# Reshaping a nanobody against an archaeal UspA domain

The starting design is a 115-residue nanobody (VHH) with no reliably predicted position on its target, a UspA domain-containing protein from Archaea. Every structure and every effect on binding described here is computed, not measured.

Target sequence: MPEIKKILVALDGSAQSFKSLQEAIYLARQCGATITGLCVLPLYTISLGKFTTSLRNQSMKEAKKFMAKAKVLSAQNGIVFNEKIVVSNHTSKISEYASDKKFDLIVMGSRGMNPLKELFLGSVANYTVHKSAIPVLVVK

Starting nanobody: QVQLQESGGGLVQAGGSLRLSCAVSGIIDGHIIMYWYRQAPGKQRELVAIILFFGRTAYADSAKGRFTISRDNTKNTVYLQMDNLKPEDTAVYYCNAQIGDRNYWGQGTQVTVSS

Backbone model:
């Protein structure tokens, strides 16, 4: 059994992703692990015209805001939390980052910002579960 | 292959409402961002509304307060609710899906607003 010392939590600001962070905090306490929160922002491939700066700034501001909240929550439970915000359109980004940075566990919600009541697993979580070489914990 | 089909257009009196639908079919292997565009005769295609990856929305000034973009992931469908329609909203409305680095366009649906 590999020792769990580095946990990657996928965060998108949704209640589901914060529920997954709460579970990751519990596990980090048991394992003596640190947490890195990973937020993946999209790269727009079509012209946004006058929306460009506003949407980029809004997206980054929102990400930094929920990452700050995640850091406070982790610290209140004695857990070191590192923030990482990346830009990518690839569903593989979570599993690639975890592998490249030698994480021991990926924790994520079953669905993102637009939860589907009748879907068991959103597309990003489904991809990560099927393609990750690192264990994935999906929090429902 | 990914295909988009708009529906819900038609003829409506000024002040009326329409709800447009954009159904996405095919294998969706990535994050999806949905856009609504419109093109009036003799004019360039213009962006109307966006629903972002996080579910956040943005609107052109001409649409703010009157139009609402929404998404139903159980049906892979995005909607544009258009209220208080004006004759200047008359156009062909197109949806666009960005999946990864690719953009896919529908064929459009005609909206005609009479005075």
């Amino acid at each position: 059994m590999p020792e769990i010392k580095k946990i990657l939590v996928a965060l998108d600001g949704s209640a589901q992703s914060f529920k997954s962070l709460q579970e990751a905090i519990y596990l980090a306490r048991q394992c003596g692990a640190t947490i890195t929160g990973l937020c993946v922002l999209p790269l727009y491939t079509i012209s946004l015209g006058k929306f460009t700066t506003s949407l980029r700034n809004q997206s980054m501001k929102e990400a930094k805001k929920f990452m700050a909240k995640a850091k406070v929550l982790s610290a209140q439970n004695g857990i070191v939390f590192n923030e990482k915000i990346v830009v990518s359109n690839h569903t593989s980004k979570i599993s690639e980052y975890a592998s490249d940075k030698k994480f021991d566990l990926i924790v994520m919600g079953s669905r993102g910002m637009n939860p589907l009541k009748e879907l068991f697993l959103g597309s990003v979580a489904n991809y990560t579960v099927h393609k990750s070489a690192i264990p994935v914990l999906v929090v429902k | 292959q990914v295909q988009l089909q708009e529906s819900g257009g038609g003829l409506v009196q000024a002040g009326g409402s329409l709800r447009l639908s954009c159904a996405v079919s095919g294998i969706i292997d990535g994050h999806i961002i949905m856009y609504w565009y419109r093109q009036a005769p003799g004019k360039q295609r213009e962006l109307v509304a966006i629903i972002l990856f996080f579910g956040r929305t943005a609107y052109a000034d001409s649409a703010k307060g009157r139009f609402t973009i929404s998404r139903d992931n159980t049906k892979n469908t995005v909607y544009l609710q258009m209220d208080n329609l004006k004759p200047e909203d008359t156009a062909v409305y197109y949806c666009n899906a960005q999946i990864g680095d690719r953009n896919y366009w529908g064929q459009g649906t005609q909206v005609t607003v009479s005075s």

Each trial makes replacements in the template, the best design so far, and is compared with it. Numbering runs sequentially along each chain, not by an antibody scheme. Target residues are always labelled as such; all others are the nanobody's.

## The CDR1 loop

Trial 1 makes I32R. Without a dependable starting pose, I32 has no contacts to describe. The variant outperforms the start in silico and becomes the template. R32 has no stable partner on the target, so contacts do not explain the gain.

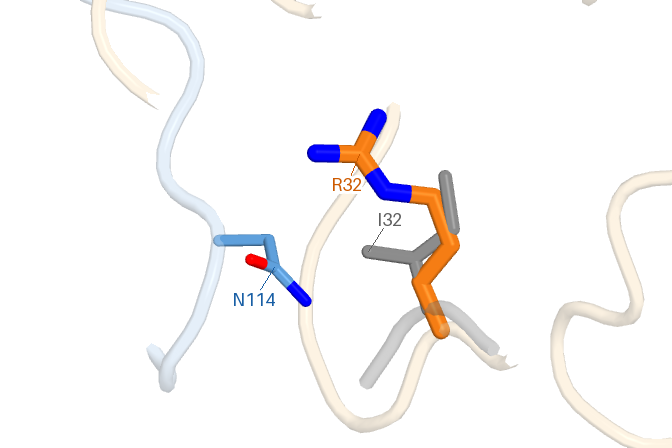
I32R near target N114, with the old side chain in gray, the new one in orange and the target in blue. Each close-up shows one of several predicted models, with close polar atoms joined by dashes; the text goes by what most predictions agree on, which may be fewer bonds.

Trial 2 tries G30Q, where glycine grazes target V124. Predicted affinity is essentially unchanged, and G30 stays. The glutamine rests against target R111 while F54 loses target L41, so one contact may offset the other.

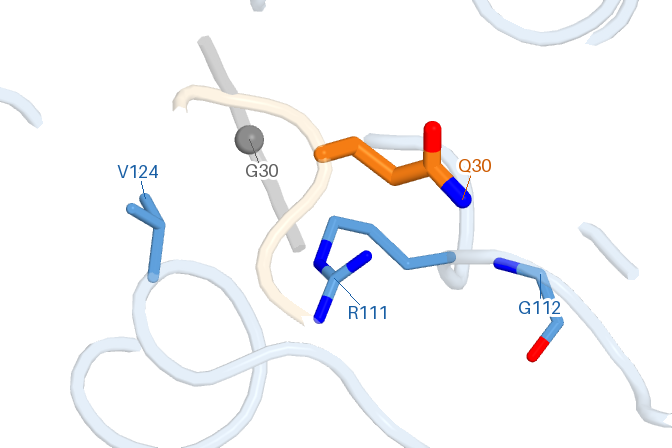
G30Q with target R111, G112 and V124.

Trial 3 makes I28T/H31I. I28 brushes target N114, L116 and L119, and H31 hydrogen-bonds to the backbone of target V40. The modelled interaction is about as strong as before, so the template stands. Neither new residue holds a contact, and F54 loses target L41. R32 takes over the backbone bond, which may compensate.

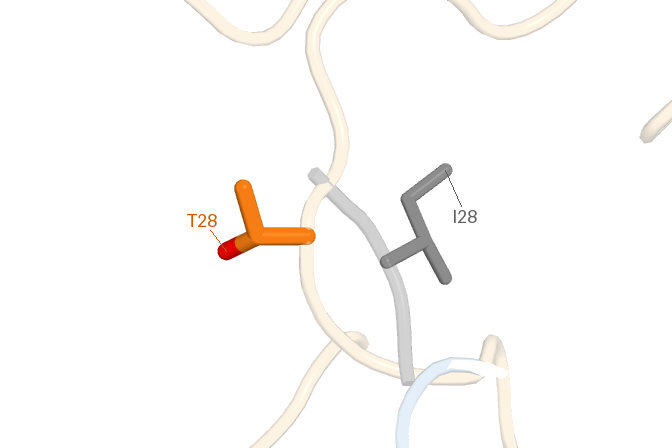
I28T, with no target residue near enough to draw.

## Across the three CDRs

Trial 4 makes L52I/F53N in CDR2. L52 lies against target Y44 and L55, and F53 against target P42 and M113. There is no clear predicted change, and neither replacement is kept. I52 only skims target Y44 and S59, and N53 target M113. The contacts leave unclear why thinner packing costs so little.

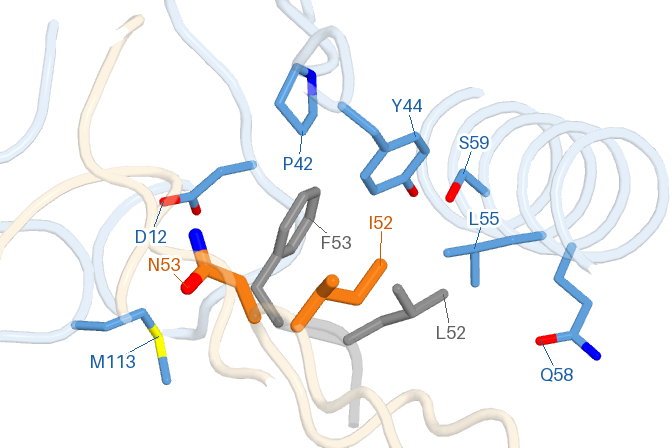
L52I/F53N among target P42, Y44, L55, S59 and M113.

Trial 5 tests D29H/Y35F in CDR1, where D29 meets target S123 and Y35 meets target I46 and L48. The variant ties with the template in silico and is set aside. Both new residues keep the same partners, suggesting that the tyrosine hydroxyl adds little.

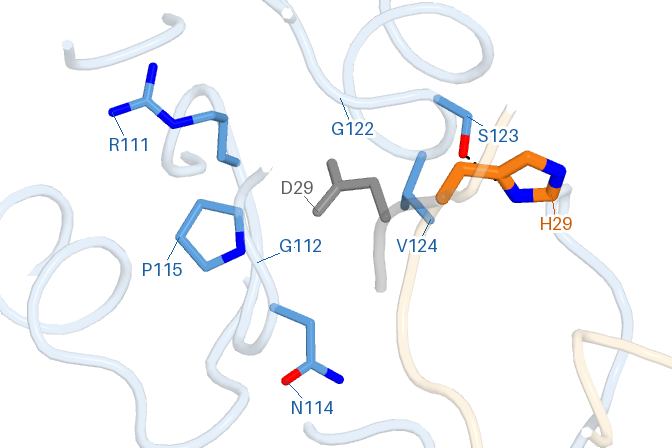
D29H with nearby target residues, including R111, S123 and V124.

Trial 6 changes the same two residues, with the same starting contacts, by D29Y/Y35V. Affinity is expected to stay level, and the template remains. Y29 grazes target T91 and S123, V35 hardly reaches target L48, and R56 and D101 lose interactions. L47 and I50 now contact target L48, possibly covering for the missing ring.

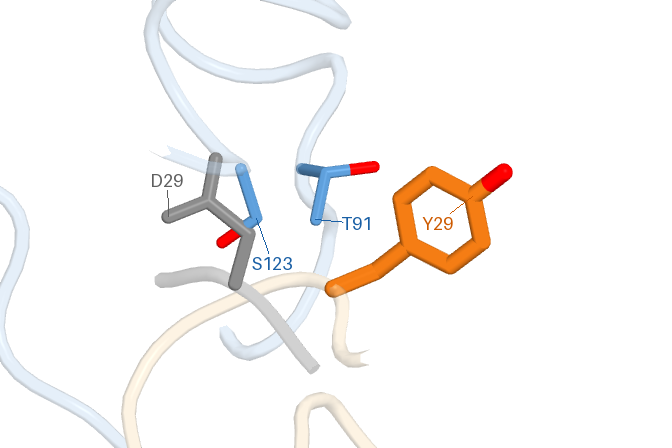
D29Y beside target T91 and S123.

Trial 7 makes R32L/G100Y. R32 has no steady partner, and G100 in CDR3 lightly touches target N89. The pair is predicted to diminish binding and is dropped. The nanobody can no longer be placed reliably, as was true with isoleucine at 32. A hydrophobic residue may be unsuitable there, or tyrosine may crowd the space at 100.

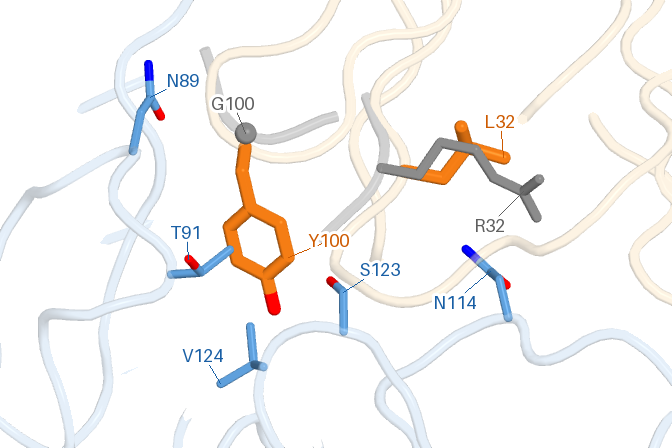
R32L/G100Y with target N89, T91, N114, S123 and V124.

Trial 8 introduces R56I/D101F. R56 in CDR2 forms a salt bridge with target E62, and D101 in CDR3 hydrogen-bonds to target N89. The result is a predicted gain, and both replacements enter the template. I56 lies against target Q58 and E62, and F101 against target N89 and H90. I50 gains target L48, while Y35 and Y37 each lose an interaction. Burying a charge means stripping away water, so nonpolar packing may be the better bargain here, though neither replacement is tested alone.

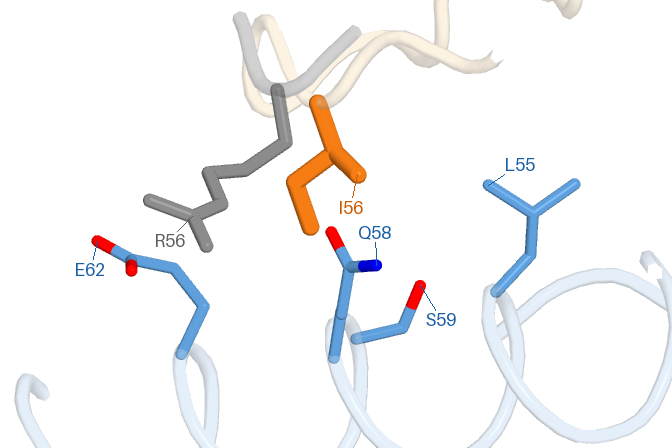
R56I with target L55, Q58, S59 and E62.

## CDR2 and the target helix

Trial 9 makes L52N/F54L. L52 contacts target Y44 and L55, while F54 contacts target L41, S59, E62 and F66. The modelled interaction gets much stronger, and this becomes the template. N52 hydrogen-bonds to target Y44 and S59, and L54 keeps target S59 and E62. F53 trades target M113 for L41, and A58 gains target L55. An amide plausibly suits the two target hydroxyls better than leucine does, but the smaller residue at 54 may share the credit.

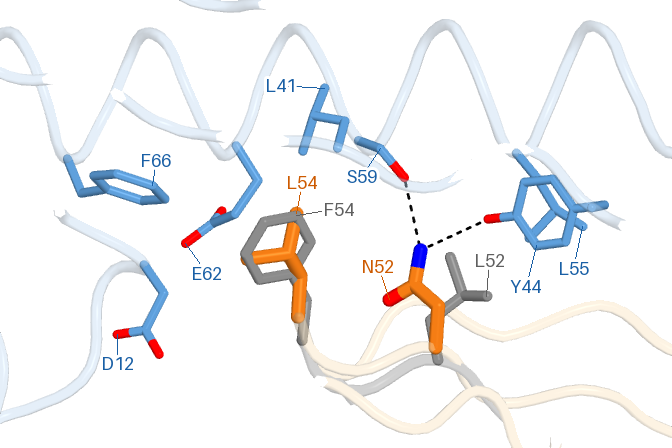
L52N/F54L among target L41, Y44, L55, S59, E62 and F66.

Trial 10 applies N52M/L54K to the asparagine bonded to target Y44 and S59 and the leucine beside target S59 and E62. It underperforms badly in silico and is discarded. The pose shifts: M52 meets target Y44 and L55, as leucine did, and K54 touches target E62 without a salt bridge. H31 loses its bond to target D12, and F53 moves from target P42 to the helix. Lost hydrogen bonds are a likely cause, perhaps along with a partly buried lysine.

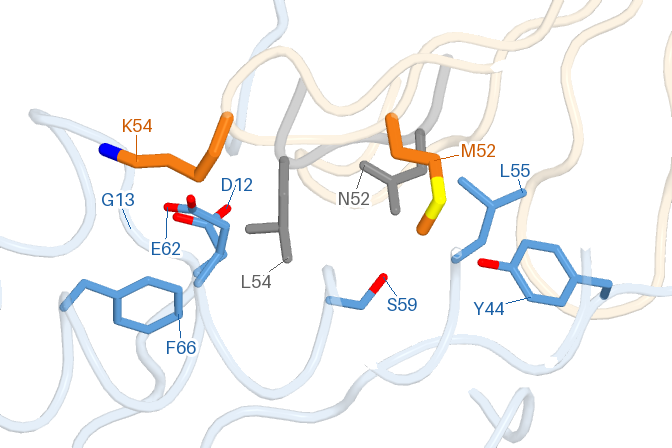
N52M/L54K with target D12, Y44, L55, S59 and E62.

## Contacts with the target's loops

Trial 11 tests Q98V/F101S in CDR3. Q98 hydrogen-bonds to the backbone of target L43 and T45 and to the side chain of the latter, and leans on target Y44. F101 covers target N89 and H90. The pair is expected to reduce affinity and is not kept. V98 just reaches target T45 and S101 target N89, while H31 and G100 lose hydrogen bonds. Both new side chains are probably too short, and valine's cannot hydrogen-bond.

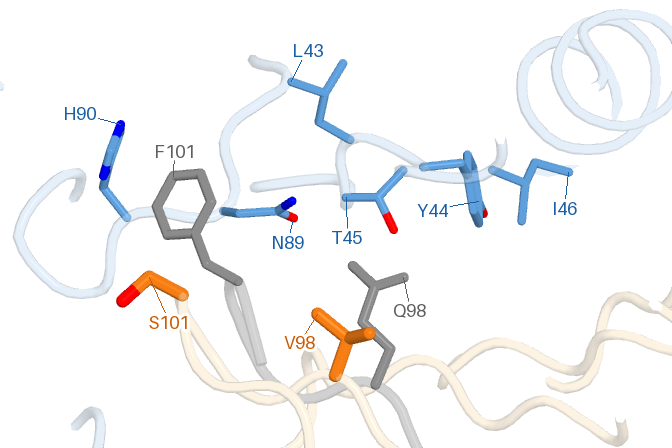
Q98V/F101S with target L43, Y44, T45, I46, N89 and H90.

Trial 12 makes I28E/I33F in CDR1. I28 now brushes target R111, and I33 sits on target P42 and Y44. A large predicted loss leaves the template in place. E28 meets target F120 and F33 adds target L43, but H31 and G100 lose their bonds to target D12 and N89. The bulkier ring may pry the surfaces apart, although the new charge could also matter.

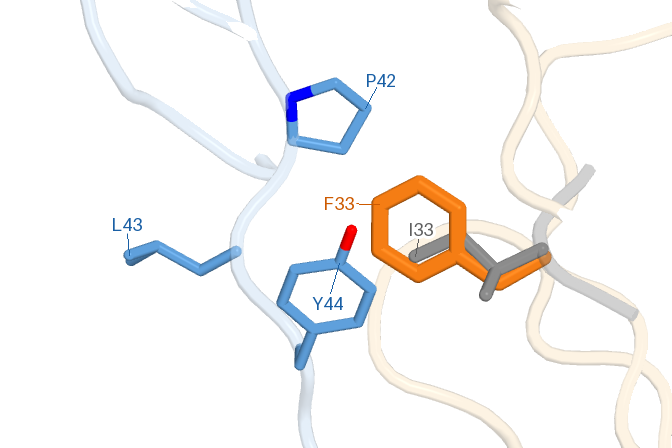
I33F against target P42, L43 and Y44.

Trial 13 tries I27V, at a CDR1 position with no lasting target contact. Predicted binding hardly moves, and I27 is retained. Valine also finds no partner, as might be expected of a conservative change outside the contact surface.

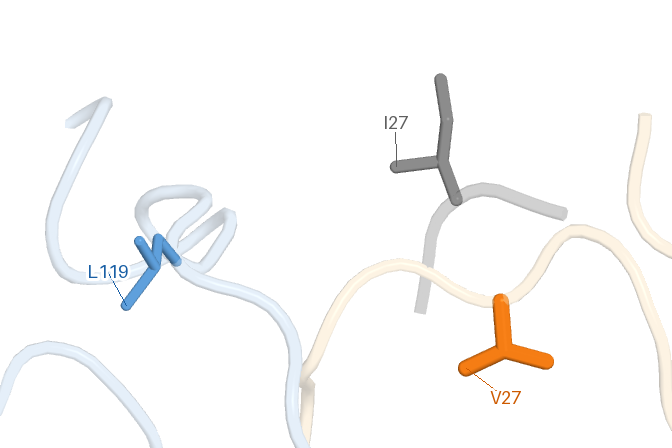
I27V near target L119.

## CDR2 and the rim of the interface

Trial 14 makes I28G/N52P, replacing the light contact with target R111 and the asparagine bonded to target Y44 and S59. The modelled interaction gets far weaker, and the variant is dropped. G28 skims target G122 and S123. P52 rests on target Y44 with neither hydrogen bond, while I50 and I56 add packing. This again suggests that the amide matters, though proline and glycine could each disturb a loop's shape.

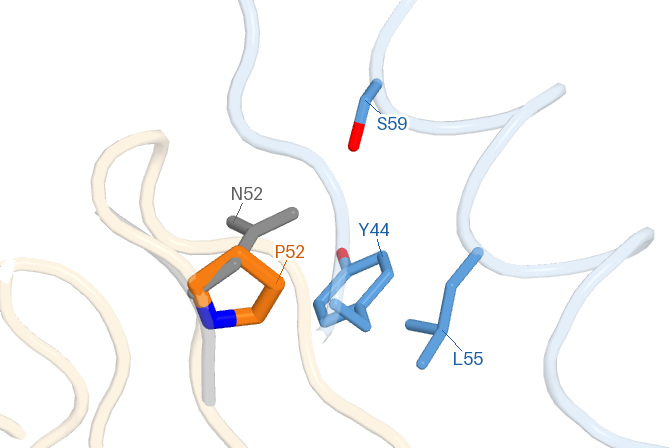
N52P with target Y44, L55 and S59.

Trial 15 tests A58F in CDR2, where alanine contacts target F51 and L55. The outcome is neutral in silico, so A58 stays. Phenylalanine has the same partners. Elsewhere, gains on target I46 and S47 may balance losses that include the salt bridge from D61 to target K50.

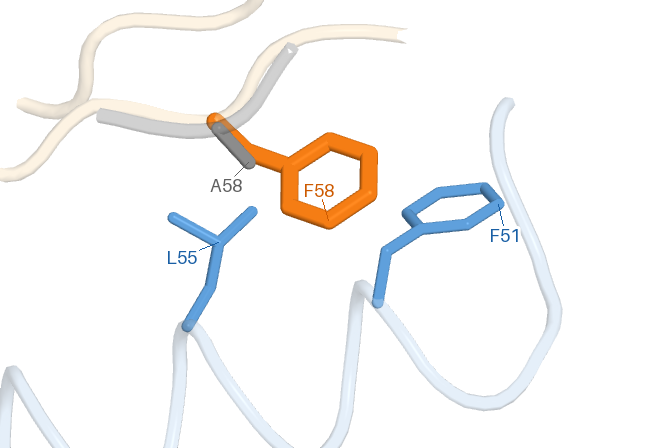
A58F against target F51 and L55.

Trial 16 introduces L54G/I56E. L54 lies on target S59 and E62, and I56 on target Q58. Binding is predicted to diminish sharply, and the template is kept. No trustworthy pose remains. Glycine presumably gives up packing, while glutamate may be repelled by target E62.

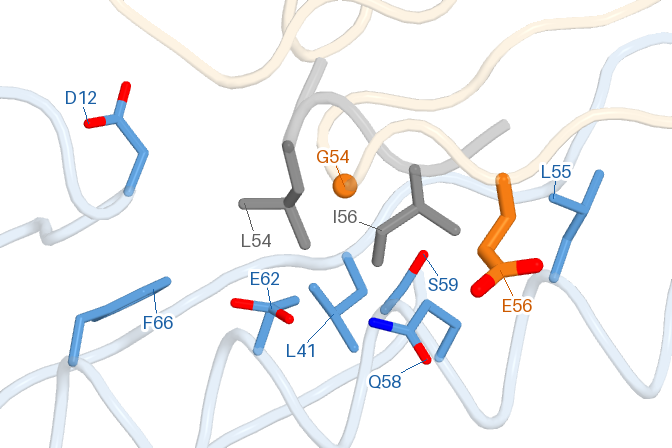
L54G/I56E with target residues including Q58, S59, E62 and F66.

Trial 17 makes D29R/I50V. D29 in CDR1 hydrogen-bonds to target S123, and I50 in CDR2 contacts target L48 and L55. Expected affinity is about the same, and neither replacement is adopted. R29 grazes target T91 and S123, V50 keeps only target L55, and H31 and Y37 lose interactions. New backbone bonds from I28 and G30 to target S123 may make up the difference.

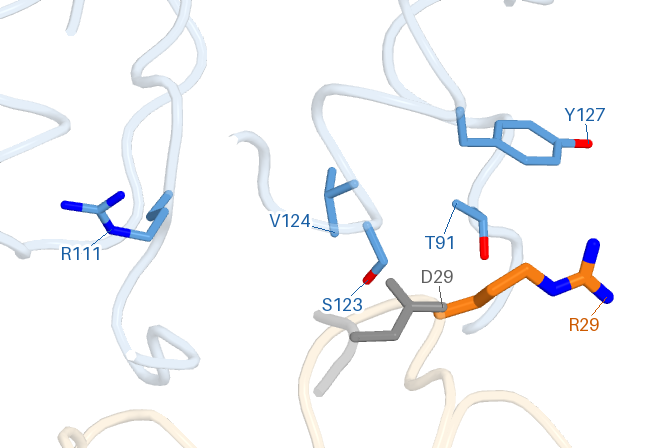
D29R with target T91, R111, S123, V124 and Y127.

## The interface as a whole

The best design is the template from trial 9, carrying I32R/L52N/F54L/R56I/D101F. It far outperforms the start in silico, and its interface is predicted with confidence.

Final nanobody: QVQLQESGGGLVQAGGSLRLSCAVSGIIDGHRIMYWYRQAPGKQRELVAIINFLGITAYADSAKGRFTISRDNTKNTVYLQMDNLKPEDTAVYYCNAQIGFRNYWGQGTQVTVSS

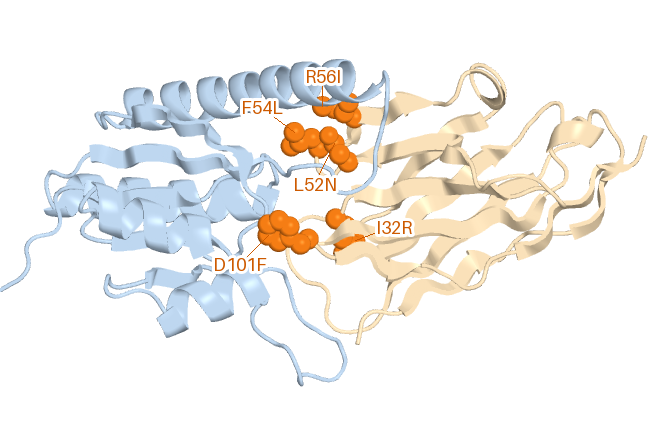
The final complex, with the target in pale blue, the nanobody in pale orange and side chains that differ from the start as orange spheres.

The predictions favor well-placed amides surrounded by nonpolar packing. N52 bridges target Y44 and S59, and Q98 bonds to the loop around target T45. Aliphatic residues at 54 and 56 lie along the helix near target E62, I33 and F53 cover target P42, and an aromatic ring at 101 meets target N89 and H90. Most of these preferences are inferred from paired replacements. Arginine at 32 is favored over isoleucine on its own, for no visible reason.

Positions 27 to 31, 35, 50, 53 and 58 each tolerate at least one replacement without predicted benefit. The models disfavor combinations that remove the amide at 52 or 98, shrink 54 or 101, put lysine at 54 or glutamate at 56, add bulk at 33 or 100, or return a hydrophobic residue to 32.